# A nanobody against succinylglutamate-semialdehyde dehydrogenase

Our target is succinylglutamate-semialdehyde dehydrogenase from Capnocytophaga.

Target sequence: MNITLPPYATTEDLQKCMVIVREILDSKAITINDEQCQAIALEVMGISYAKGGDYSPEIIKSFAESYLKTSKYKE

Starting nanobody: QVQLQESGGGLVQPGGSLRLSCAASGFTSDIIGQSWVRQAPGEGREWVSRISADDGTTYYADSVKGRFTIARDNVKNTLYLLMDSLKSDDTAVYYCARLDSSEDGSSLDKYWGQGTQVTVSS

Co-folded model of the target and the binder:
């Protein structure tokens, strides 16, 4: 299945974002497969672009941390 | 048996409106966030919108900003996508997606619905 990258993103940007997502999850002892990691990374990159950000590691890490934050919504 | 079930797709004229729904059932896990993703004929999947479970913050792809609204009804456990000012480029199968955390926080799972077709006739 083809994957649509956000504007101006490269496959290298996606791979870097996937590494960052996995590092955050590893620090929490959470495992994830490549397909799920890629889906998360693509959304994080899309969100960064939509908020006026770029795909640099610092910006992506900030949005990835926010993306992966759990919530008490269902309480 | 967990399920995500989309509805509300259909055929609409340019400039028209639709409301998509995604009903969730059978889940016991914690929600991290929910998204809409679309796939046009012969193309890859494109992220459209997301709502975060932690604070309800919404996000939109540039291609839909100002025209689409994502919303969640926590009582009905239902996600919505309100689509206004529809264009032929919006023709696609629309999928809802959900990222969940296990109760002990040791794993994440991403779930997808079956999709609902939206067709904007020119």
């Amino acid at each position: 299945m083809n994957i649509t990258l956000p504007p101006y993103a490269t496959t290298e940007d996606l791979q870097k974002c996937m590494v960052i997502v996995r590092e955050i999850l590893d620090s929490k002892a959470i495992t994830i497969n490549d397909e799920q990691c890629q889906a998360i990374a693509l959304e994080v990159m899309g969100i960064s672009y939509a908020k006026g950000g770029d795909y640099s590691p610092e910006i992506i890490k900030s949005f990835a941390e926010s993306y992966l934050k759990t919530s008490k919504y269902k309480e | 048996q967990v399920q995500l079930q989309e509805s509300g797709g259909g055929l609409v004229q340019p400039g028209g409106s639709l409301r998509l729904s995604c009903a969730a059932s059978g889940f016991t896990s914690d929600i991290i966030g929910q998204s809409w993703v679309r796939q046009a004929p012969g193309e890859g999947r494109e992220w459209v919108s997301r709502i975060s479970a932690d604070d309800g913050t919404t996000y939109y792809a540039d291609s839909v900003k100002g025209r689409f609204t994502i919303a969640r009804d926590n009582v009905k456990n239902t996600l919505y996508l309100l689509m206004d000012s529809l264009k032929s480029d919006d023709t696609a199968v629309y999928y809802c997606a959900r990222l969940d955390s296990s109760e002990d926080g040791s794993s994440l799972d991403k779930y997808w619905g079956q999709g609902t077709q939206v067709t904007v006739s020119s």

Every structure and every effect on binding here comes from computer prediction, not from measurement.

## CDR2 and CDR1

We begin with D54W and D55V in CDR2, numbering sequentially along each chain. The modelled interface deteriorates relative to the starting nanobody, our reference. There, Asp54 rests against target Lys69, and Asp55 grazes target Tyr73. The mutant has no reliable predicted placement, so we can only infer that two hydrophobic groups suit this spot beside a lysine less well than two acids.

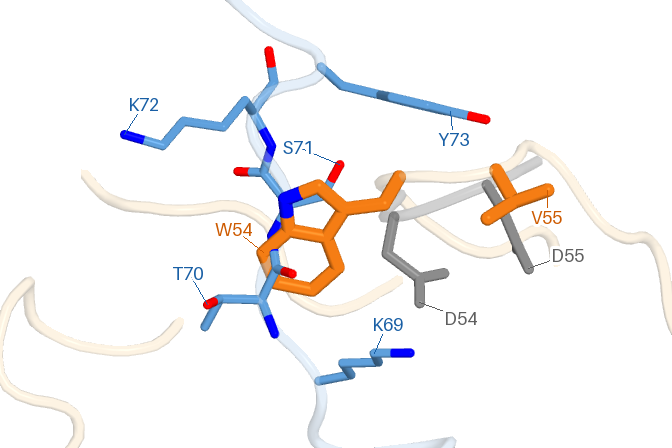
D54W and D55V overlaid on the earlier pose, with old side chains gray, new ones orange and target residues Lys69 to Tyr73 blue. Here and below, any dashes link polar atoms that lie close in one sampled model; the discussion ignores those that don't recur across predictions.

Next comes S52L in the same loop, and this mutant is less likely to bind, by the model. Ser52 has no consistent target partner, yet with leucine the complex becomes uncertain. The contacts don't tell us why.

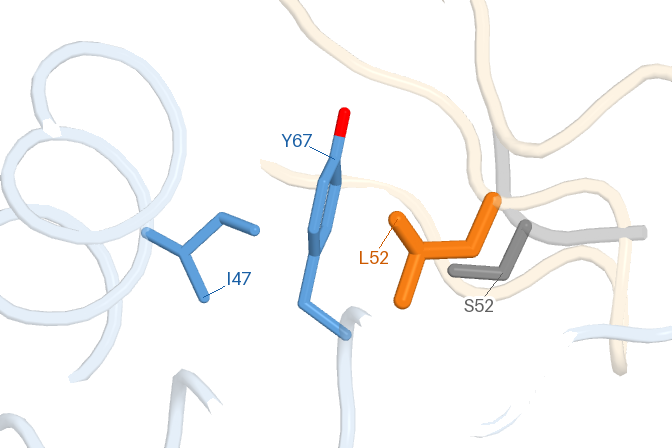
S52L near target Ile47 and Tyr67.

Now take D54Q alone. The modelled interface deteriorates. Glutamine is polar, but longer than aspartate and neutral, and no dependable pose emerges. This single replacement suggests that a short acid suits the position beside target Lys69.

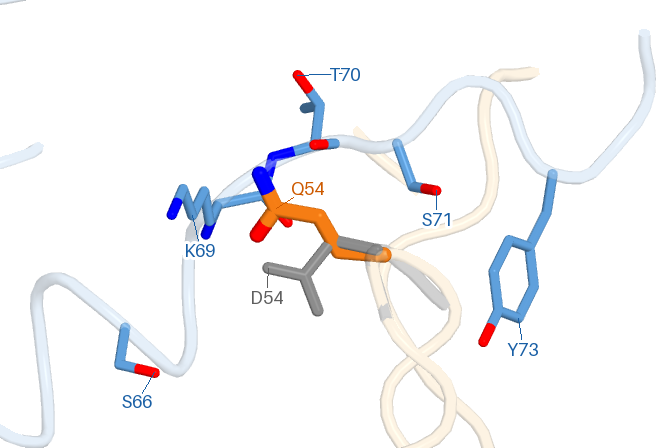
D54Q on the earlier pose, near target Ser66, Lys69 and Tyr73.

Pairing D30N in CDR1 with S107G in CDR3 makes binding less likely, by the model. Both original residues are peripheral: Asp30 brushes target Lys74, and Ser107 brushes target Ile30 and Thr31. Such light contacts hardly explain why the mutant cannot be placed confidently.

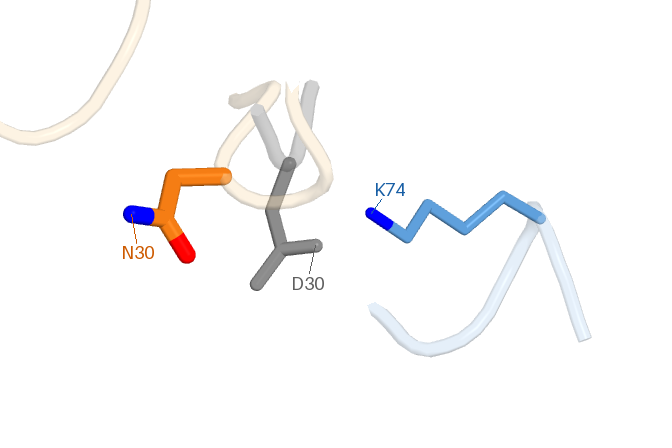
D30N on the earlier pose, beside target Lys74.

With S29V and S35Y, both in CDR1, the modelled interface deteriorates. Ser29 only skims target Lys74, whereas Ser35 hydrogen-bonds to target Glu43. A tyrosine ring may crowd that site, but with two replacements and no trustworthy pose, this is conjecture.

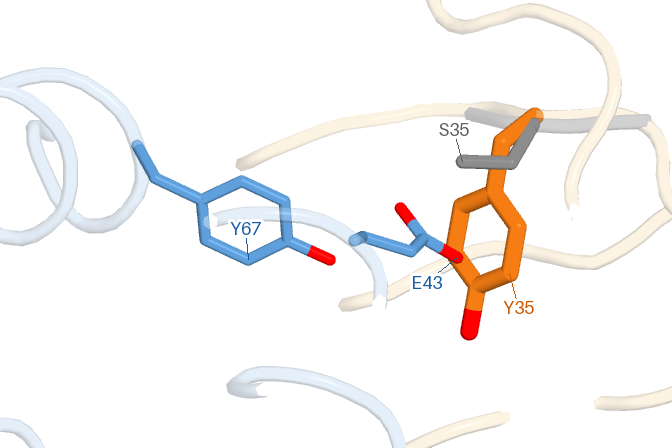
S35Y on the earlier pose, with target Glu43 and Tyr67.

## CDR3 and the target's hydrophobic residues

Consider D54N in CDR2 with L99R in CDR3. By the model, this mutant is less likely to bind. It removes the acid beside target Lys69 and puts a charge where Leu99 lies against target Ile40 and Tyr67. Either could explain its uncertain placement.

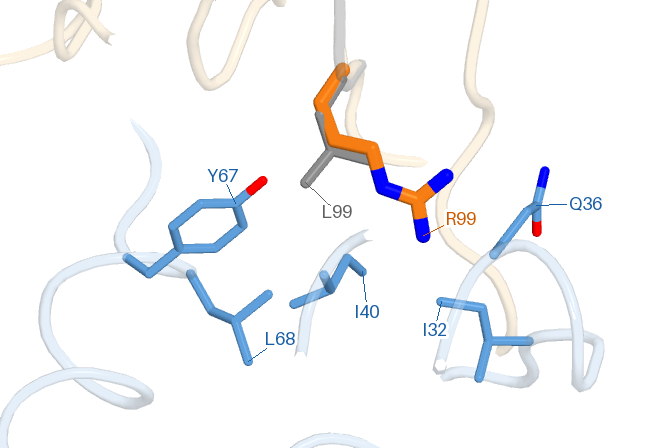
L99R on the earlier pose, among target Ile40, Tyr67 and Leu68.

When we combine A53L in CDR2 with L108A in CDR3, the modelled interface deteriorates. Ala53 scarcely reaches target Ser71, while Leu108 nestles against target Leu25 and Ile30. No convincing pose remains, perhaps through added bulk at one site or lost packing at the other.

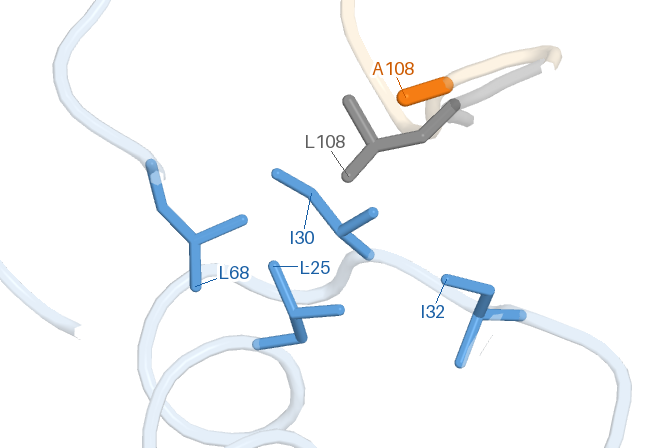
L108A on the earlier pose, facing target Leu25, Ile30 and Ile32.

What about L99F with S107A, both in CDR3? Binding becomes less likely, by the model, and the pose is unresolved. A rigid ring may fit against target Ile40 and Tyr67 less well than leucine, although losing the binder's Ser107 hydroxyl could also matter.

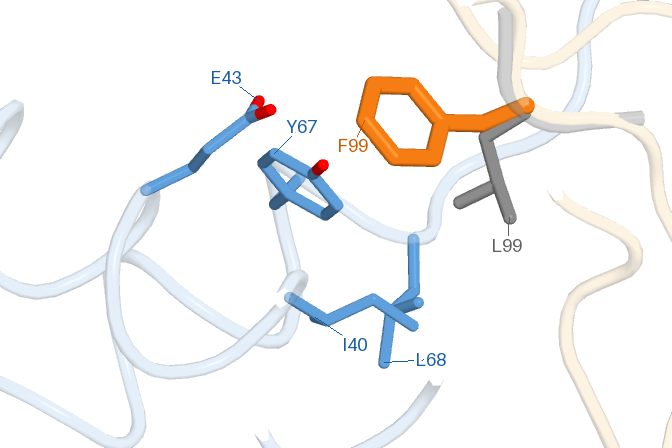
L99F on the earlier pose, near target Ile40, Glu43 and Tyr67.

Staying in CDR3, we try S101L, and the modelled interface improves greatly. Serine only grazes target Thr70, but leucine packs against target Ile30. Further along the loop, the backbones of Ser106 and Leu108 gain hydrogen bonds to target Thr31, and the Leu108 backbone also bonds to target Gln36. Plausibly, the larger hydrophobic side chain seats the loop so that its backbone can pair with the target. This mutant becomes the reference.

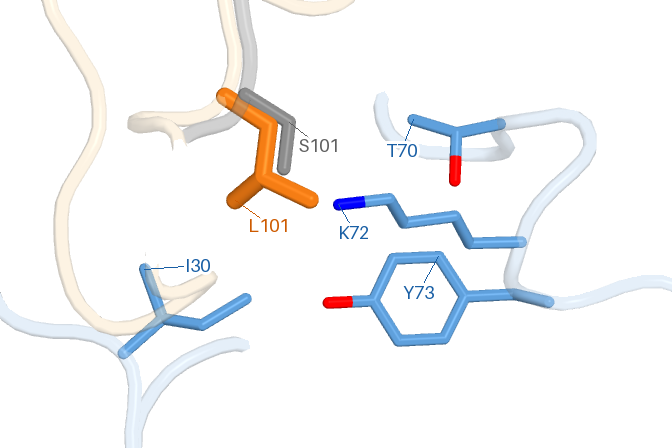
S101L with target Ile30, Thr70, Lys72 and Tyr73.

Adding G105D in the same loop makes the nanobody less likely to bind, by the model. Glycine and aspartate alike only brush target Ala29 and Ile30. Elsewhere, binder Arg50 loses its salt bridge to target Glu43, but the local contacts offer no explanation.

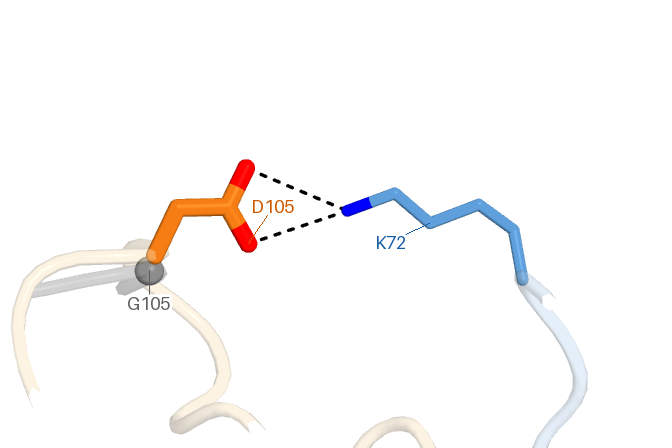
G105D with target Lys72.

Now combine L101S with S107G. The modelled interface deteriorates sharply, leaving no reliable pose. Giving up the leucine that meets target Ile30 is probably the main cause, since we have seen its effect alone, though glycine may also loosen the loop.

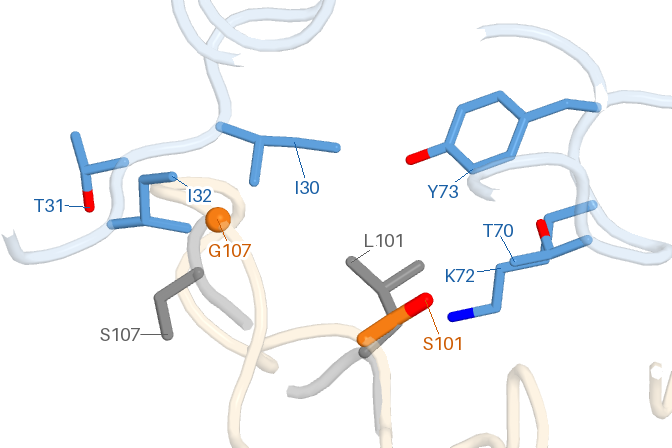
L101S and S107G on the earlier pose, near target Ile30, Thr31 and Thr70.

## Around target Glu43 and Gln36

Our next mutant carries S35N and L99W, and it is far less likely to bind, by the model. In the reference, Ser35 bonds to target Glu43 and Leu99 touches target Ile40. Both replacements add bulk, so crowding may be why the prediction settles on no arrangement.

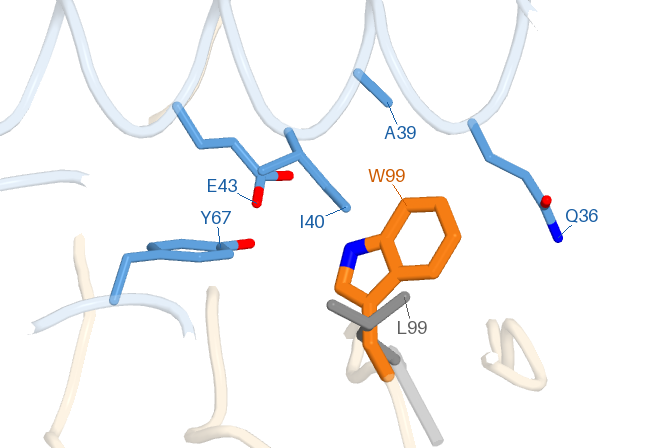
L99W among target Gln36, Ile40, Glu43 and Tyr67.

With S107K and L108D in CDR3, the modelled interface deteriorates severely. Ser107 makes only glancing contact, but Leu108 packs against target Leu25 and Ile30 while its backbone bonds to target Thr31 and Gln36. The mutant has no credible pose, possibly because charges are costly to strip of water beside this hydrophobic patch.

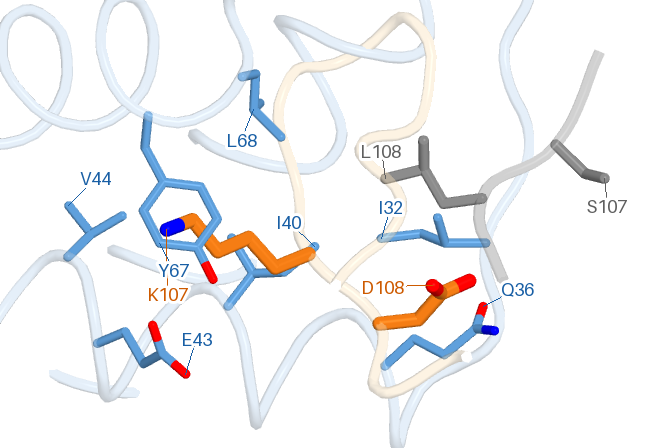
S107K and L108D on the earlier pose, near target Ile32, Gln36 and Ile40.

Take L108S together with K110Y, also in CDR3. The modelled interface holds about level, and we keep the reference. Ser108 retains only light contacts, and the loop loses backbone bonds to target Thr31. Tyr110 exchanges lysine's salt bridge with target Glu43 for a hydrogen bond, and spreads across target Gln36, Ala39, Ile40 and Glu43. Binder Trp47, Arg50 and Asp109 also pick up contacts, so gains may offset losses.

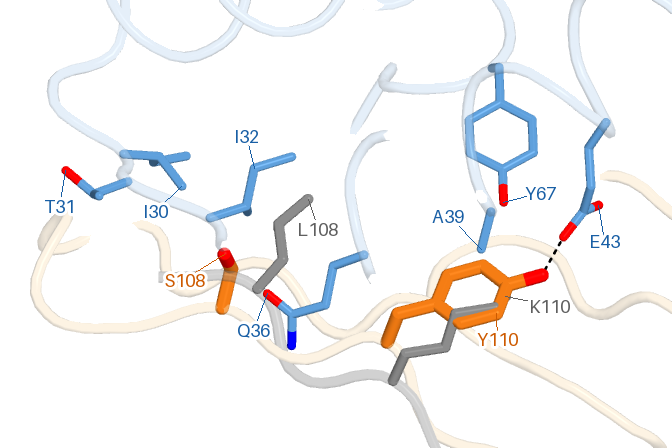
L108S and K110Y with target Ile30, Thr31, Gln36 and Glu43.

S35R in CDR1 with Y59R in CDR2 gives a mutant much less likely to bind, by the model. Long cations replace the serine bonded to target Glu43 and the ring lying on target Ile47 and Lys51, and the placement becomes unreliable. Crowding at the first site or repulsion from that lysine could contribute.

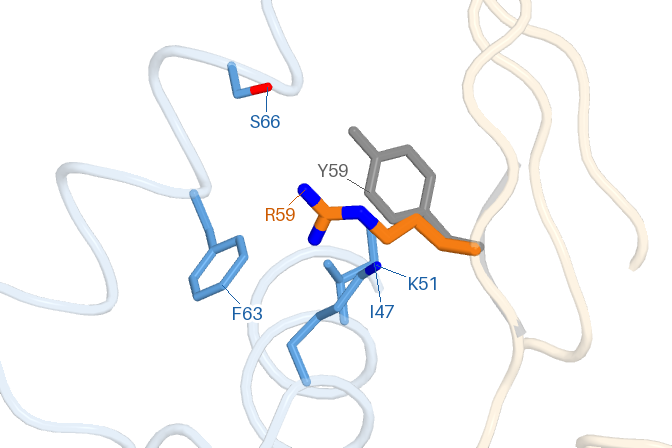
Y59R on the earlier pose, near target Ile47, Lys51 and Phe63.

## The rim and core of the interface

Next we pair D30N in CDR1 with R98N in CDR3. The modelled interface improves, and both replacements join the reference. Asp30, which in the Leu101 background forms a salt bridge with target Lys72, gives way to an asparagine that simply rests against it. Neither residue at binder position 98 has a steady target partner.

The gain looks indirect. Binder Asp54 now makes a salt bridge with target Lys69, while Asp109 and Lys110 hydrogen-bond to target Gln36 and Tyr67, respectively. Meanwhile Leu101 and Leu108 leave target Ile30, and Ser106 loses a bond to target Thr31. Neither replacement appears alone, so we cannot divide the credit.

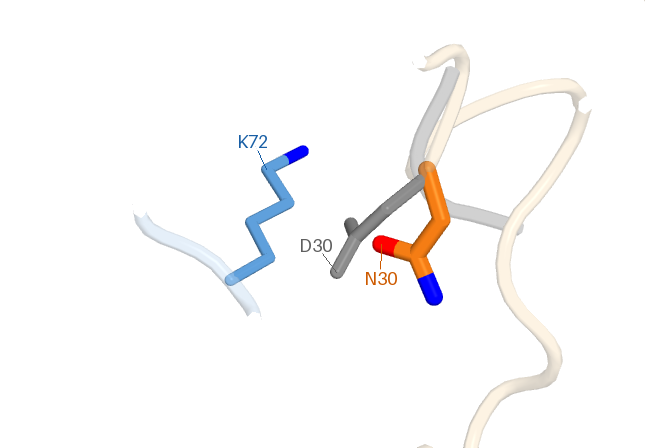
D30N beside target Lys72.

With D109M in CDR3, the modelled interface deteriorates steeply. Aspartate's hydrogen bond to target Gln36 becomes a faint touch. Binder Leu101 shifts from target Lys72 and Tyr73 back to Ile30, and binder Arg50 loses its salt bridge to target Glu43. Binder Ile31 and Ala53 gain packing on target Tyr73, evidently without compensating. The aspartate may help hold the loop in position.

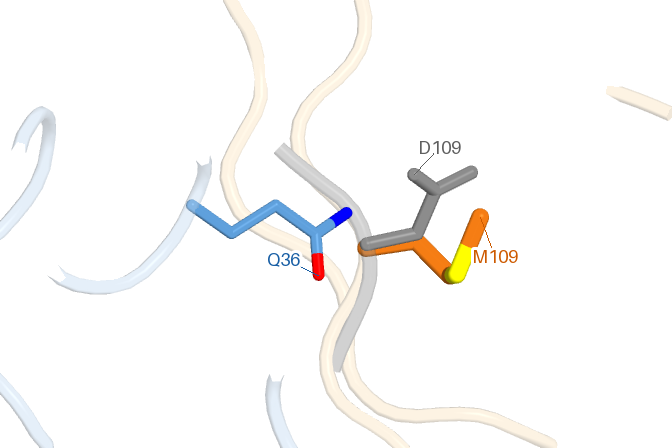
D109M beside target Gln36.

How about L99F with S107M in CDR3? By the model, binding is far less likely. The nanobody adopts a different pose: Phe99 meets target Lys51, Gly52, Gly53, Ile59 and Phe63 instead of Ile40 and Tyr67, and Met107 loses serine's light touch on target Ile30 and Thr31. The pair may be incompatible with the original fit.

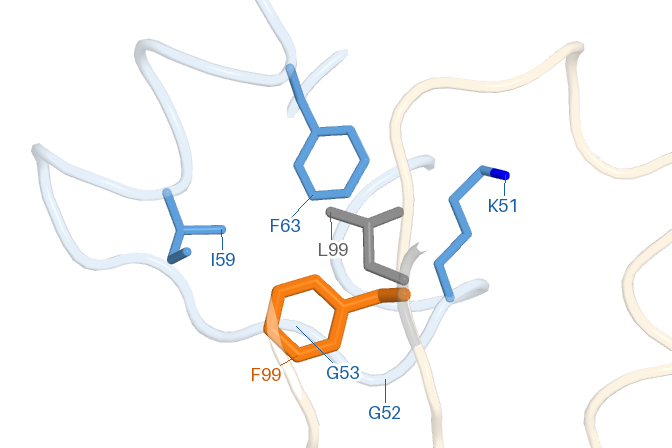
L99F with the old binder laid onto the new pose, near target Lys51, Ile59 and Phe63.

In CDR2, R50Y leaves the nanobody about as likely to bind, by the model, and the reference stays. Tyrosine gives up the salt bridge to target Glu43 and the hydrogen bond to the target's Tyr67 side chain. It keeps the packing on Tyr67 and the bond to its backbone, and adds packing on target Ile47. CDR3 also regains contacts with target Ile30 and Thr31. That salt bridge therefore seems replaceable when other contacts compensate.

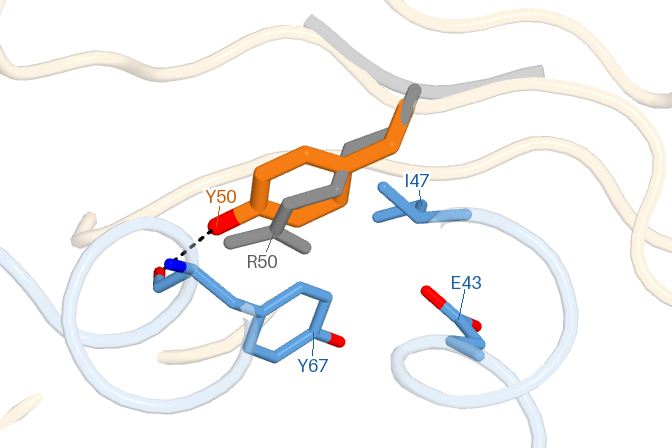
R50Y with target Glu43, Ile47 and Tyr67.

## What this target wants from a binder

The best design carries D30N, R98N and S101L, and by the model it is far more likely to bind than the starting nanobody.

Its sequence: QVQLQESGGGLVQPGGSLRLSCAASGFTSNIIGQSWVRQAPGEGREWVSRISADDGTTYYADSVKGRFTIARDNVKNTLYLLMDSLKSDDTAVYYCANLDLSEDGSSLDKYWGQGTQVTVSS

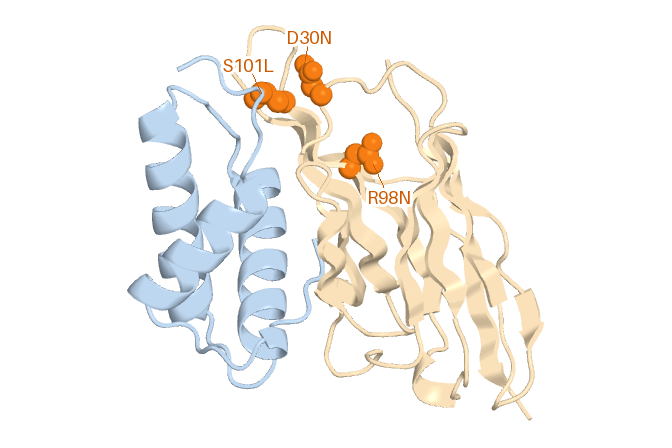
The whole final complex, with the target pale blue, the binder pale orange and side chains that differ from the start as orange spheres.

The predictions favor leucines in CDR3: Leu99 against target Ile40 and Tyr67, Leu108 against target Leu25 and Ile32, and Leu101, the clearest single gain, against target Lys72 and Tyr73. Alongside them, the Ser106 backbone pairs with that of target Thr31.

They also favor matched polar partners: a small Ser35, with Arg50 and Lys110, around target Glu43, Asp54 beside target Lys69, and Asp109 at target Gln36. Asn30 and Asn98 are favored as a pair. Tyrosine is tolerated at binder position 50, and at 110 in company with L108S.

Binder Ile32 adds hydrophobic packing on target Leu68, the rings of Trp47 and Tyr59 cover target Ile47, and the framework backbone at Arg45 pairs with target Asn2 and Thr4, although no mutant isolates these contributions.

The predictions disfavor D54Q, G105D and D109M individually. On the weaker evidence of paired replacements, they also argue against larger residues at binder position 35, rings or arginine at 99, and charges at 107 and 108.